# Mutating a minibinder against a DUF2726 protein

The target is a DUF2726 domain-containing protein from Haemophilus haemolyticus.

Target sequence: MNKNDHLDVVILSKYKRKALMNKSEYQLFLRLEKLLSKGYQEFRLFTQISMGEFLESIDKEARFAINSKRVDFLIVDKKGYAVIVIEYQGQGHYQDNAAKRDAVKREVCRKAGVIFLEFQPNYGKAELEFVGENLKRYLIKN

Starting minibinder: RRRRARRRLRRFSPEEVEVARELYRRALEEYGTVDQAAEAEFFQEFRRRTGLNAASFFKLFDAIAELQ

All structures and binding effects described here are computed, not measured.

## A54L

Only mutations that improve binding are worth keeping, so does A54L in the binder qualify? It doesn't; predicted binding falls sharply. A54, in binder helix 4, rests against target F130 and E133, and with leucine the complex cannot be modelled reliably. Alanine probably fits a space too tight for more than a methyl group. The starting design stays.

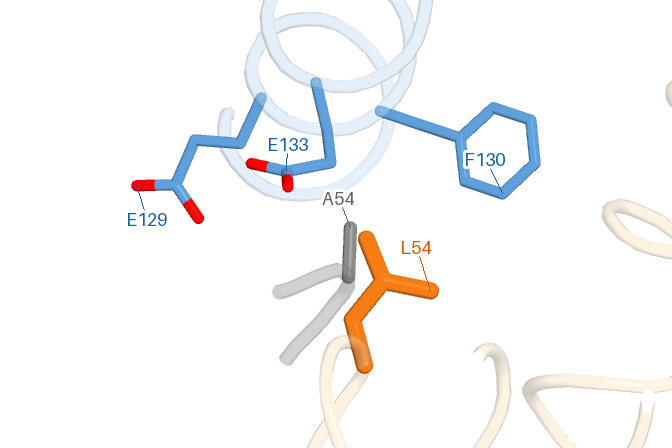
Binder mutation A54L beside target E129, F130 and E133, with the old side chain gray, the new one orange and target residues blue. Dashes in these pictures mark polar contacts in a single prediction; the text goes by what most predictions agree on, which may be fewer bonds.

## A55K and D62T

Do A55K and D62T cost anything in binding? Yes, predicted binding drops, so neither is kept. In binder helix 4, A55 only grazes target E133, while D62 forms a salt bridge with target R137. The mutant has no dependable placement. Threonine's lack of charge is a plausible cause, though the lysine may contribute.

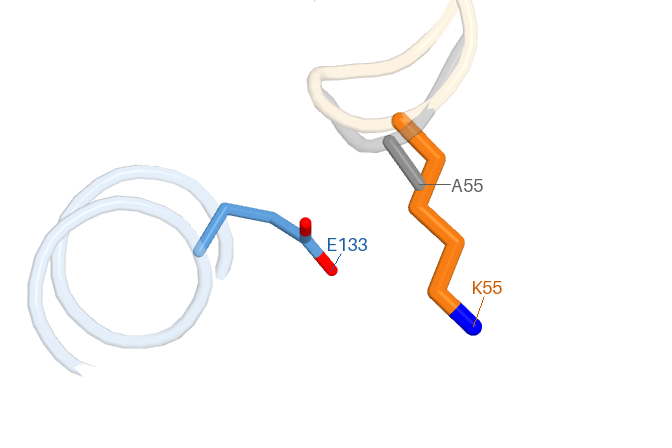
Binder mutation A55K with target E133.

## D35W and R47F

What is the expected effect of D35W with R47F? They are expected to diminish binding greatly and are discarded. Binder loop residue D35 pairs with the charge of target R110, and R47 in helix 3 leans on target A126. Both become bulky, uncharged aromatics, and the model finds no convincing complex, leaving the responsible mutation unknown.

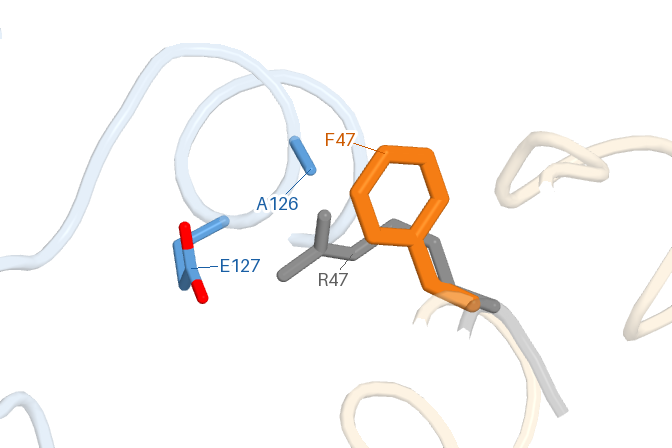
Binder mutation R47F with target A126 and E127.

## A37S

Is A37S a favourable change? Yes, it is predicted to be favourable, and this becomes the best design so far. Near the start of binder helix 3, serine lies against target R110 just as alanine does, while the binder's Q36 gains a hydrogen bond to the R110 backbone. The small polar side chain may help settle this end of the helix.

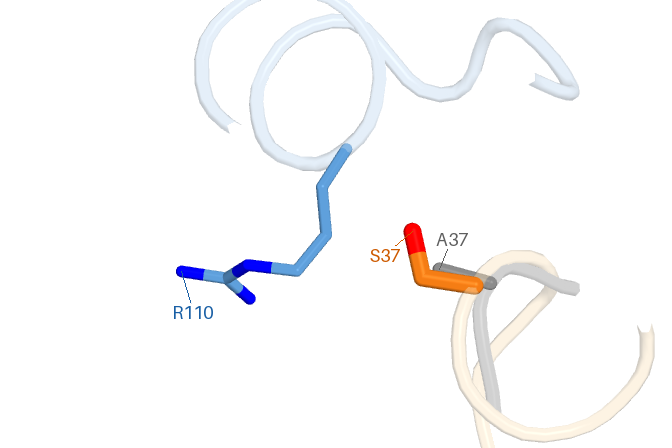
Binder mutation A37S with target R110.

## D35E, A54F, F58M and D62N

Could D35E, A54F, F58M and D62N together boost affinity? No, they are predicted to reduce it severely, and none is kept. They lengthen the binder's acid at target R110, enlarge its alanine at target F130, remove the helix 4 ring that spans target F130, E133, N134 and R137, and neutralize the partner of R137. No reliable complex emerges. Crowding at binder position 54 would fit the A54L result, but the effects cannot be separated.

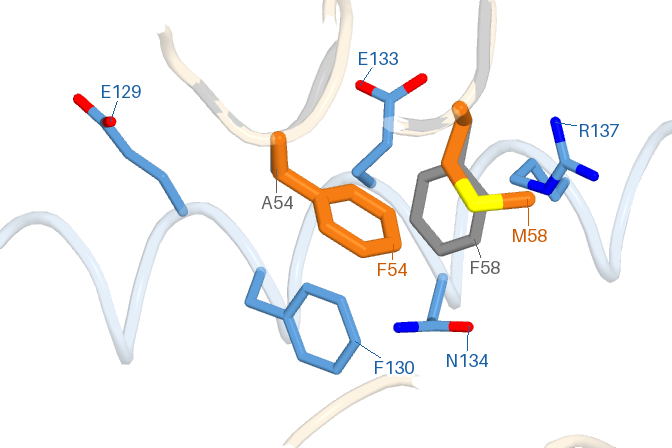
Binder mutations A54F and F58M, laid onto the earlier design's pose, with target E129, F130, E133, N134 and R137.

## Q36P

Is Q36P an improvement over the best design so far? No, it is predicted to be a large step backward and is set aside. Q36, opening binder helix 3, touches target G113 and I115 and hydrogen-bonds to the backbone of target R110. Proline cannot donate that bond. The binder shifts, P36 only brushes target F130, N134 and R137, and binder D35 and S37 lose hold of R110. This design seems to rely on the glutamine to stay in position.

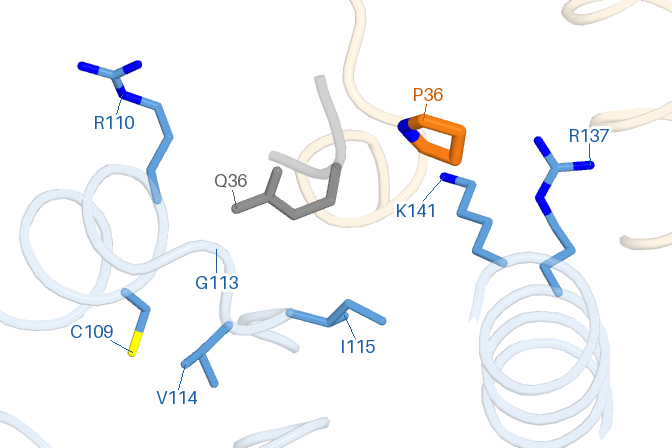
Binder mutation Q36P with nearby target residues, including R110, G113, I115 and R137.

## A40F and R47H

Do A40F and R47H earn a place by improving binding? They do; predicted binding goes up, and both are carried forward. In binder helix 3, A40 reaches only target F130, whereas phenylalanine meets target L117, F119, E127 and F130. H47 retains the arginine's contact with target A126, which binder F43 now also touches.

Filling a largely hydrophobic patch with the ring is the likeliest explanation, although neither mutation is tested alone. The gain comes even though binder E41 nears the like-charged target E118, and both the D35 salt bridge and the Q36 hydrogen bond to target R110 disappear.

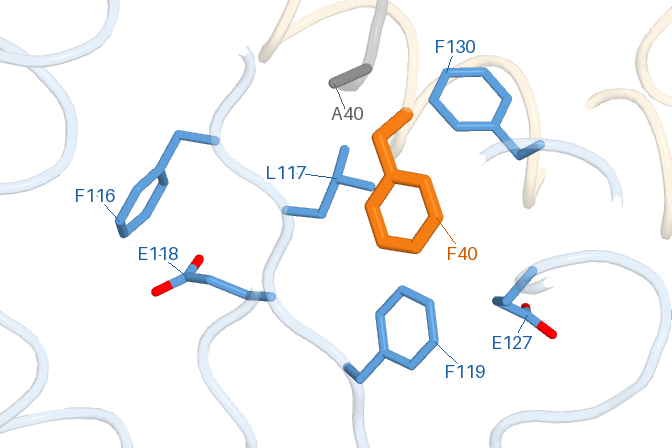
Binder mutation A40F with nearby target residues, including L117, F119, E127 and F130.

## F58L

Does F58L cost any binding? No, predicted binding holds about level, and the best design so far is unchanged. Leucine in binder helix 4 keeps contact with target F130, E133 and R137 but not N134. Elsewhere, binder Y31, E39 and Q44 settle against target R106, F130 and E127 respectively, and binder D35 leaves target R110. An aromatic ring appears unnecessary at position 58.

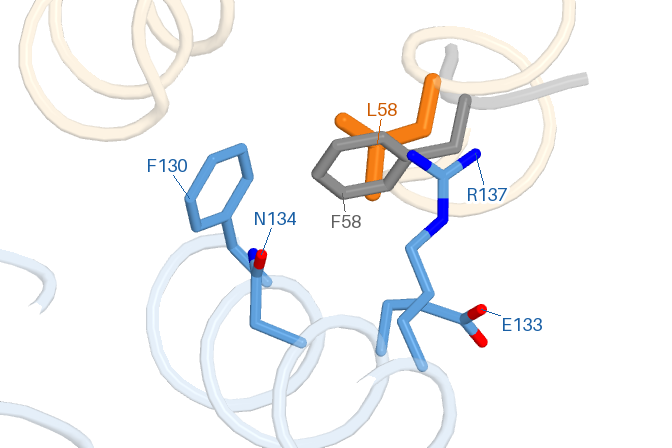
Binder mutation F58L with target F130, E133, N134 and R137.

## Q36I, F40I, A55S and F57I

What should we expect from Q36I, F40I, A55S and F57I? They are expected to diminish binding, so all are dropped. Binder I36 leaves target I115, I40 no longer reaches target L117, and I57 in helix 4 loses the phenylalanine's contact with target F130. S55, like alanine, just skims target E133. Binder S37 gains a hydrogen bond to target N134, but thinner hydrophobic packing probably outweighs it.

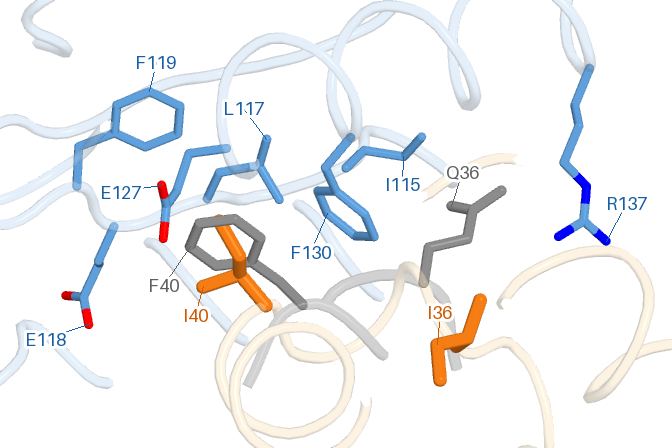
Binder mutations F40I and Q36I with nearby target residues, including I115, L117, F119 and F130.

## A54L with F40 and H47 in place

Is A54L favourable in this newer background? No, the prediction is strongly unfavourable, and alanine stays. This time leucine is modelled against target F130 and E133, but binder F57 loses its contact with F130. The extra bulk may prop helix 4 away from the target.

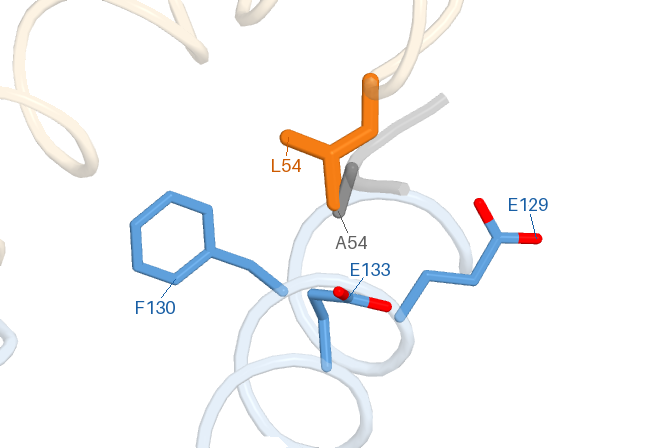
Binder mutation A54L with target E129, F130 and E133.

## A54R and F58Y

Could A54R with F58Y boost affinity? No, the pair is predicted to reduce it drastically and is not kept. Arginine could in principle pair with target E133, and tyrosine only adds a hydroxyl to the ring beside target N134 and R137, yet no trustworthy complex results. Size at binder position 54 is again the suspect, though tyrosine is not tested separately.

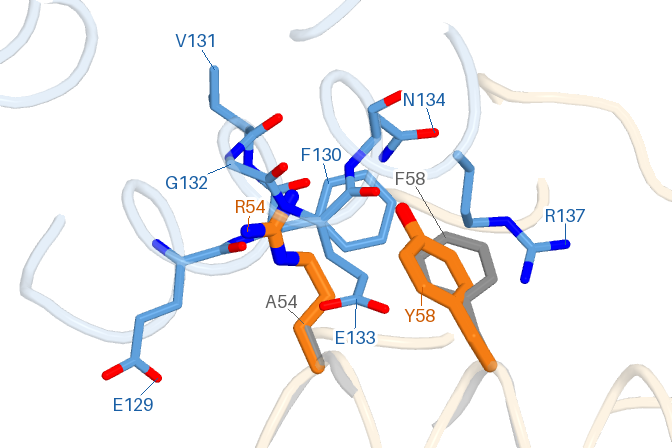
Binder mutations A54R and F58Y, laid onto the earlier design's pose, with nearby target residues, including F130, E133, N134 and R137.

## Q36P and F58L

Do Q36P and F58L improve on the best design so far? Yes, they are a predicted improvement, and both are kept. Binder P36 preserves the glutamine's contact with target I115, and L58 lies against target E133 and R137, giving up F130 and N134. The gains at binder Y31, E39 and Q44 also appear with F58L alone, so they do not explain the difference.

Since F58L alone is neutral, proline seems to matter, perhaps only in this combination. It suits the first turn of a helix, and the glutamine it replaces has already lost its hydrogen bond to target R110. With F40 possibly holding the binder in place, proline's rigidity may now be useful.

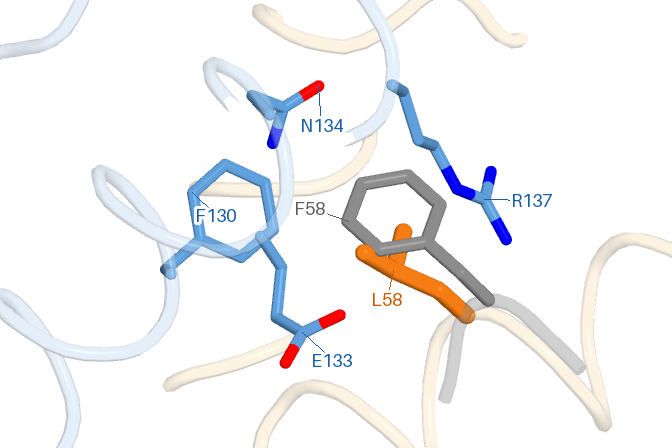
Binder mutation F58L with target F130, E133, N134 and R137.

## S13T

Does S13T qualify as a gain in binding? It doesn't; predicted binding is flat, and serine stays. Neither residue in this binder loop makes lasting contact with the target. A backbone hydrogen bond appears between binder S37 and target R106, without evident benefit.

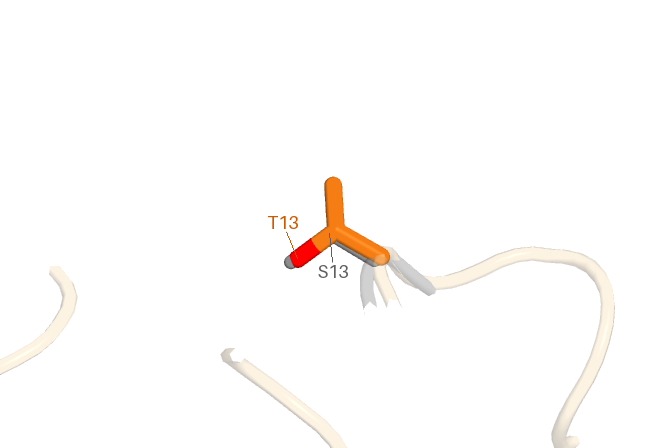
Binder mutation S13T, with no target residue close enough to draw.

## A38V, N53D, A55Q and D62H

Is there a cost to A38V, N53D, A55Q and D62H? Yes, some predicted binding is lost, and all are rejected. In binder helix 3, V38 loses alanine's faint contact with target R106, from which binder Y31 also withdraws. D53 puts a negative charge in a binder loop near target E129, while Q55 still touches target E133. H62 reduces the salt bridge with target R137 to a hydrogen bond. Less favourable electrostatics may be responsible, but no mutation is isolated.

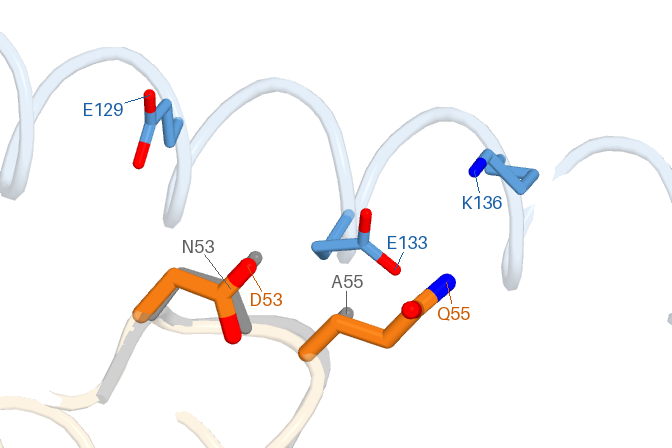
Binder mutations A55Q and N53D with target E129, E133 and K136.

## R8I and R21V

What effect is expected from R8I and R21V? Essentially none, and they are not adopted. These positions in binder helices 1 and 2 have no persistent target contact before or after, so the hydrophobic replacements apparently add nothing to the interface.

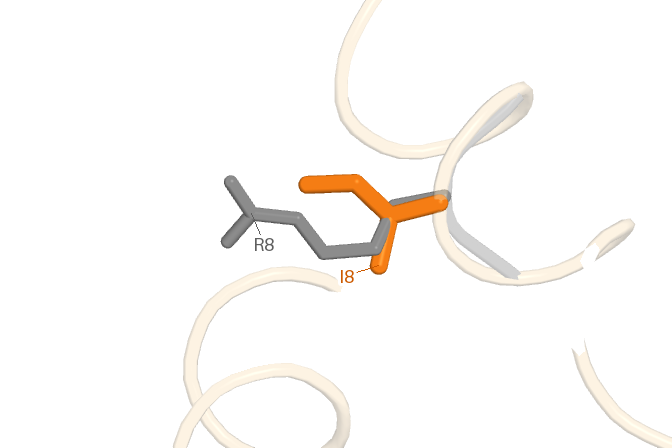
Binder mutation R8I, with no target residue close enough to draw.

## R11E, E22A, E39Q and Q44K

Are R11E, E22A, E39Q and Q44K favourable together? Yes, the prediction is favourable, and all are carried forward. Binder positions 11 and 22, in helices 1 and 2, stay clear of the target. In helix 3, Q39 keeps the contact with target F130 while shedding a negative charge. K44 replaces the glutamine's hydrogen bond to target E127 with a salt bridge, and also touches target N122 and hydrogen-bonds to its backbone. Lysine is the most visible explanation, but credit belongs to the set.

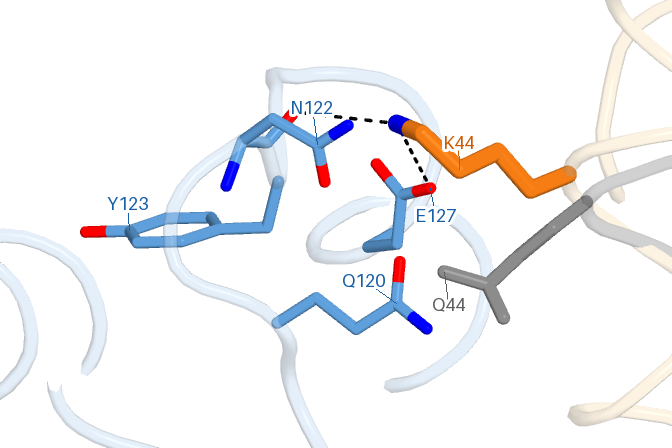
Binder mutation Q44K with target Q120, N122, Y123 and E127.

## D62Q

Could D62Q boost affinity? No, it is predicted to reduce it, so aspartate stays. The salt bridge from binder helix 4 to target R137 dwindles to a glancing contact. Binder L58 regains target F130, while binder A55 loses target E133. This lone mutation suggests that the charge matters, consistent with the designs carrying threonine, asparagine or histidine here.

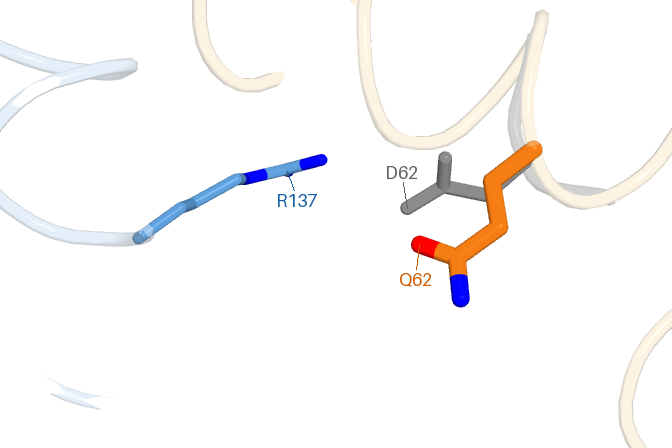
Binder mutation D62Q with target R137.

## The final design

The best design overall carries R11E, E22A, Q36P, A37S, E39Q, A40F, Q44K, R47H and F58L. Its interface is modelled with confidence, and its predicted binding is far better than that of the starting design.

Final sequence: RRRRARRRLREFSPEEVEVARALYRRALEEYGTVDPSAQFEFFKEFHRRTGLNAASFLKLFDAIAELQ

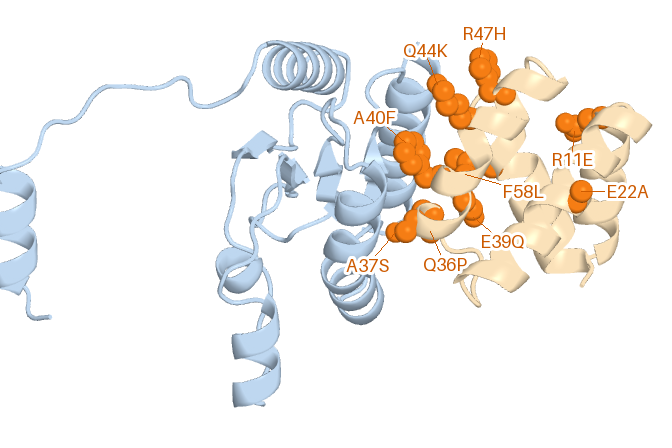
The final complex, with the target pale blue, the binder pale orange and side chains that differ from the start as orange spheres.

## What this target wants from a binder

The predictions favor a hydrophobic core around target F130, supplied by binder helices 3 and 4. They favor a large aromatic at binder position 40, reaching target L117 and F119, with F43 and F57 also against F130. Position 54 should stay as small as alanine, while position 58 accepts leucine or phenylalanine.

At the rim, they favor complementary charges: aspartate at binder position 62 for target R137 and, less certainly, lysine at 44 for target E127. In the final model, binder E41 also pairs with target R106, and H47 rests on target A126. Serine is favored at binder position 37, where it ends up hydrogen-bonded to the backbone of target F116. Proline at binder position 36, against target I115, is favored only in the later background containing F40, H47 and L58.

The predictions argue against enlarging binder position 54, neutralizing position 62 and, more tentatively, trading the rings at 40 and 57 for isoleucine. Mutations made only away from the interface bring no predicted gain.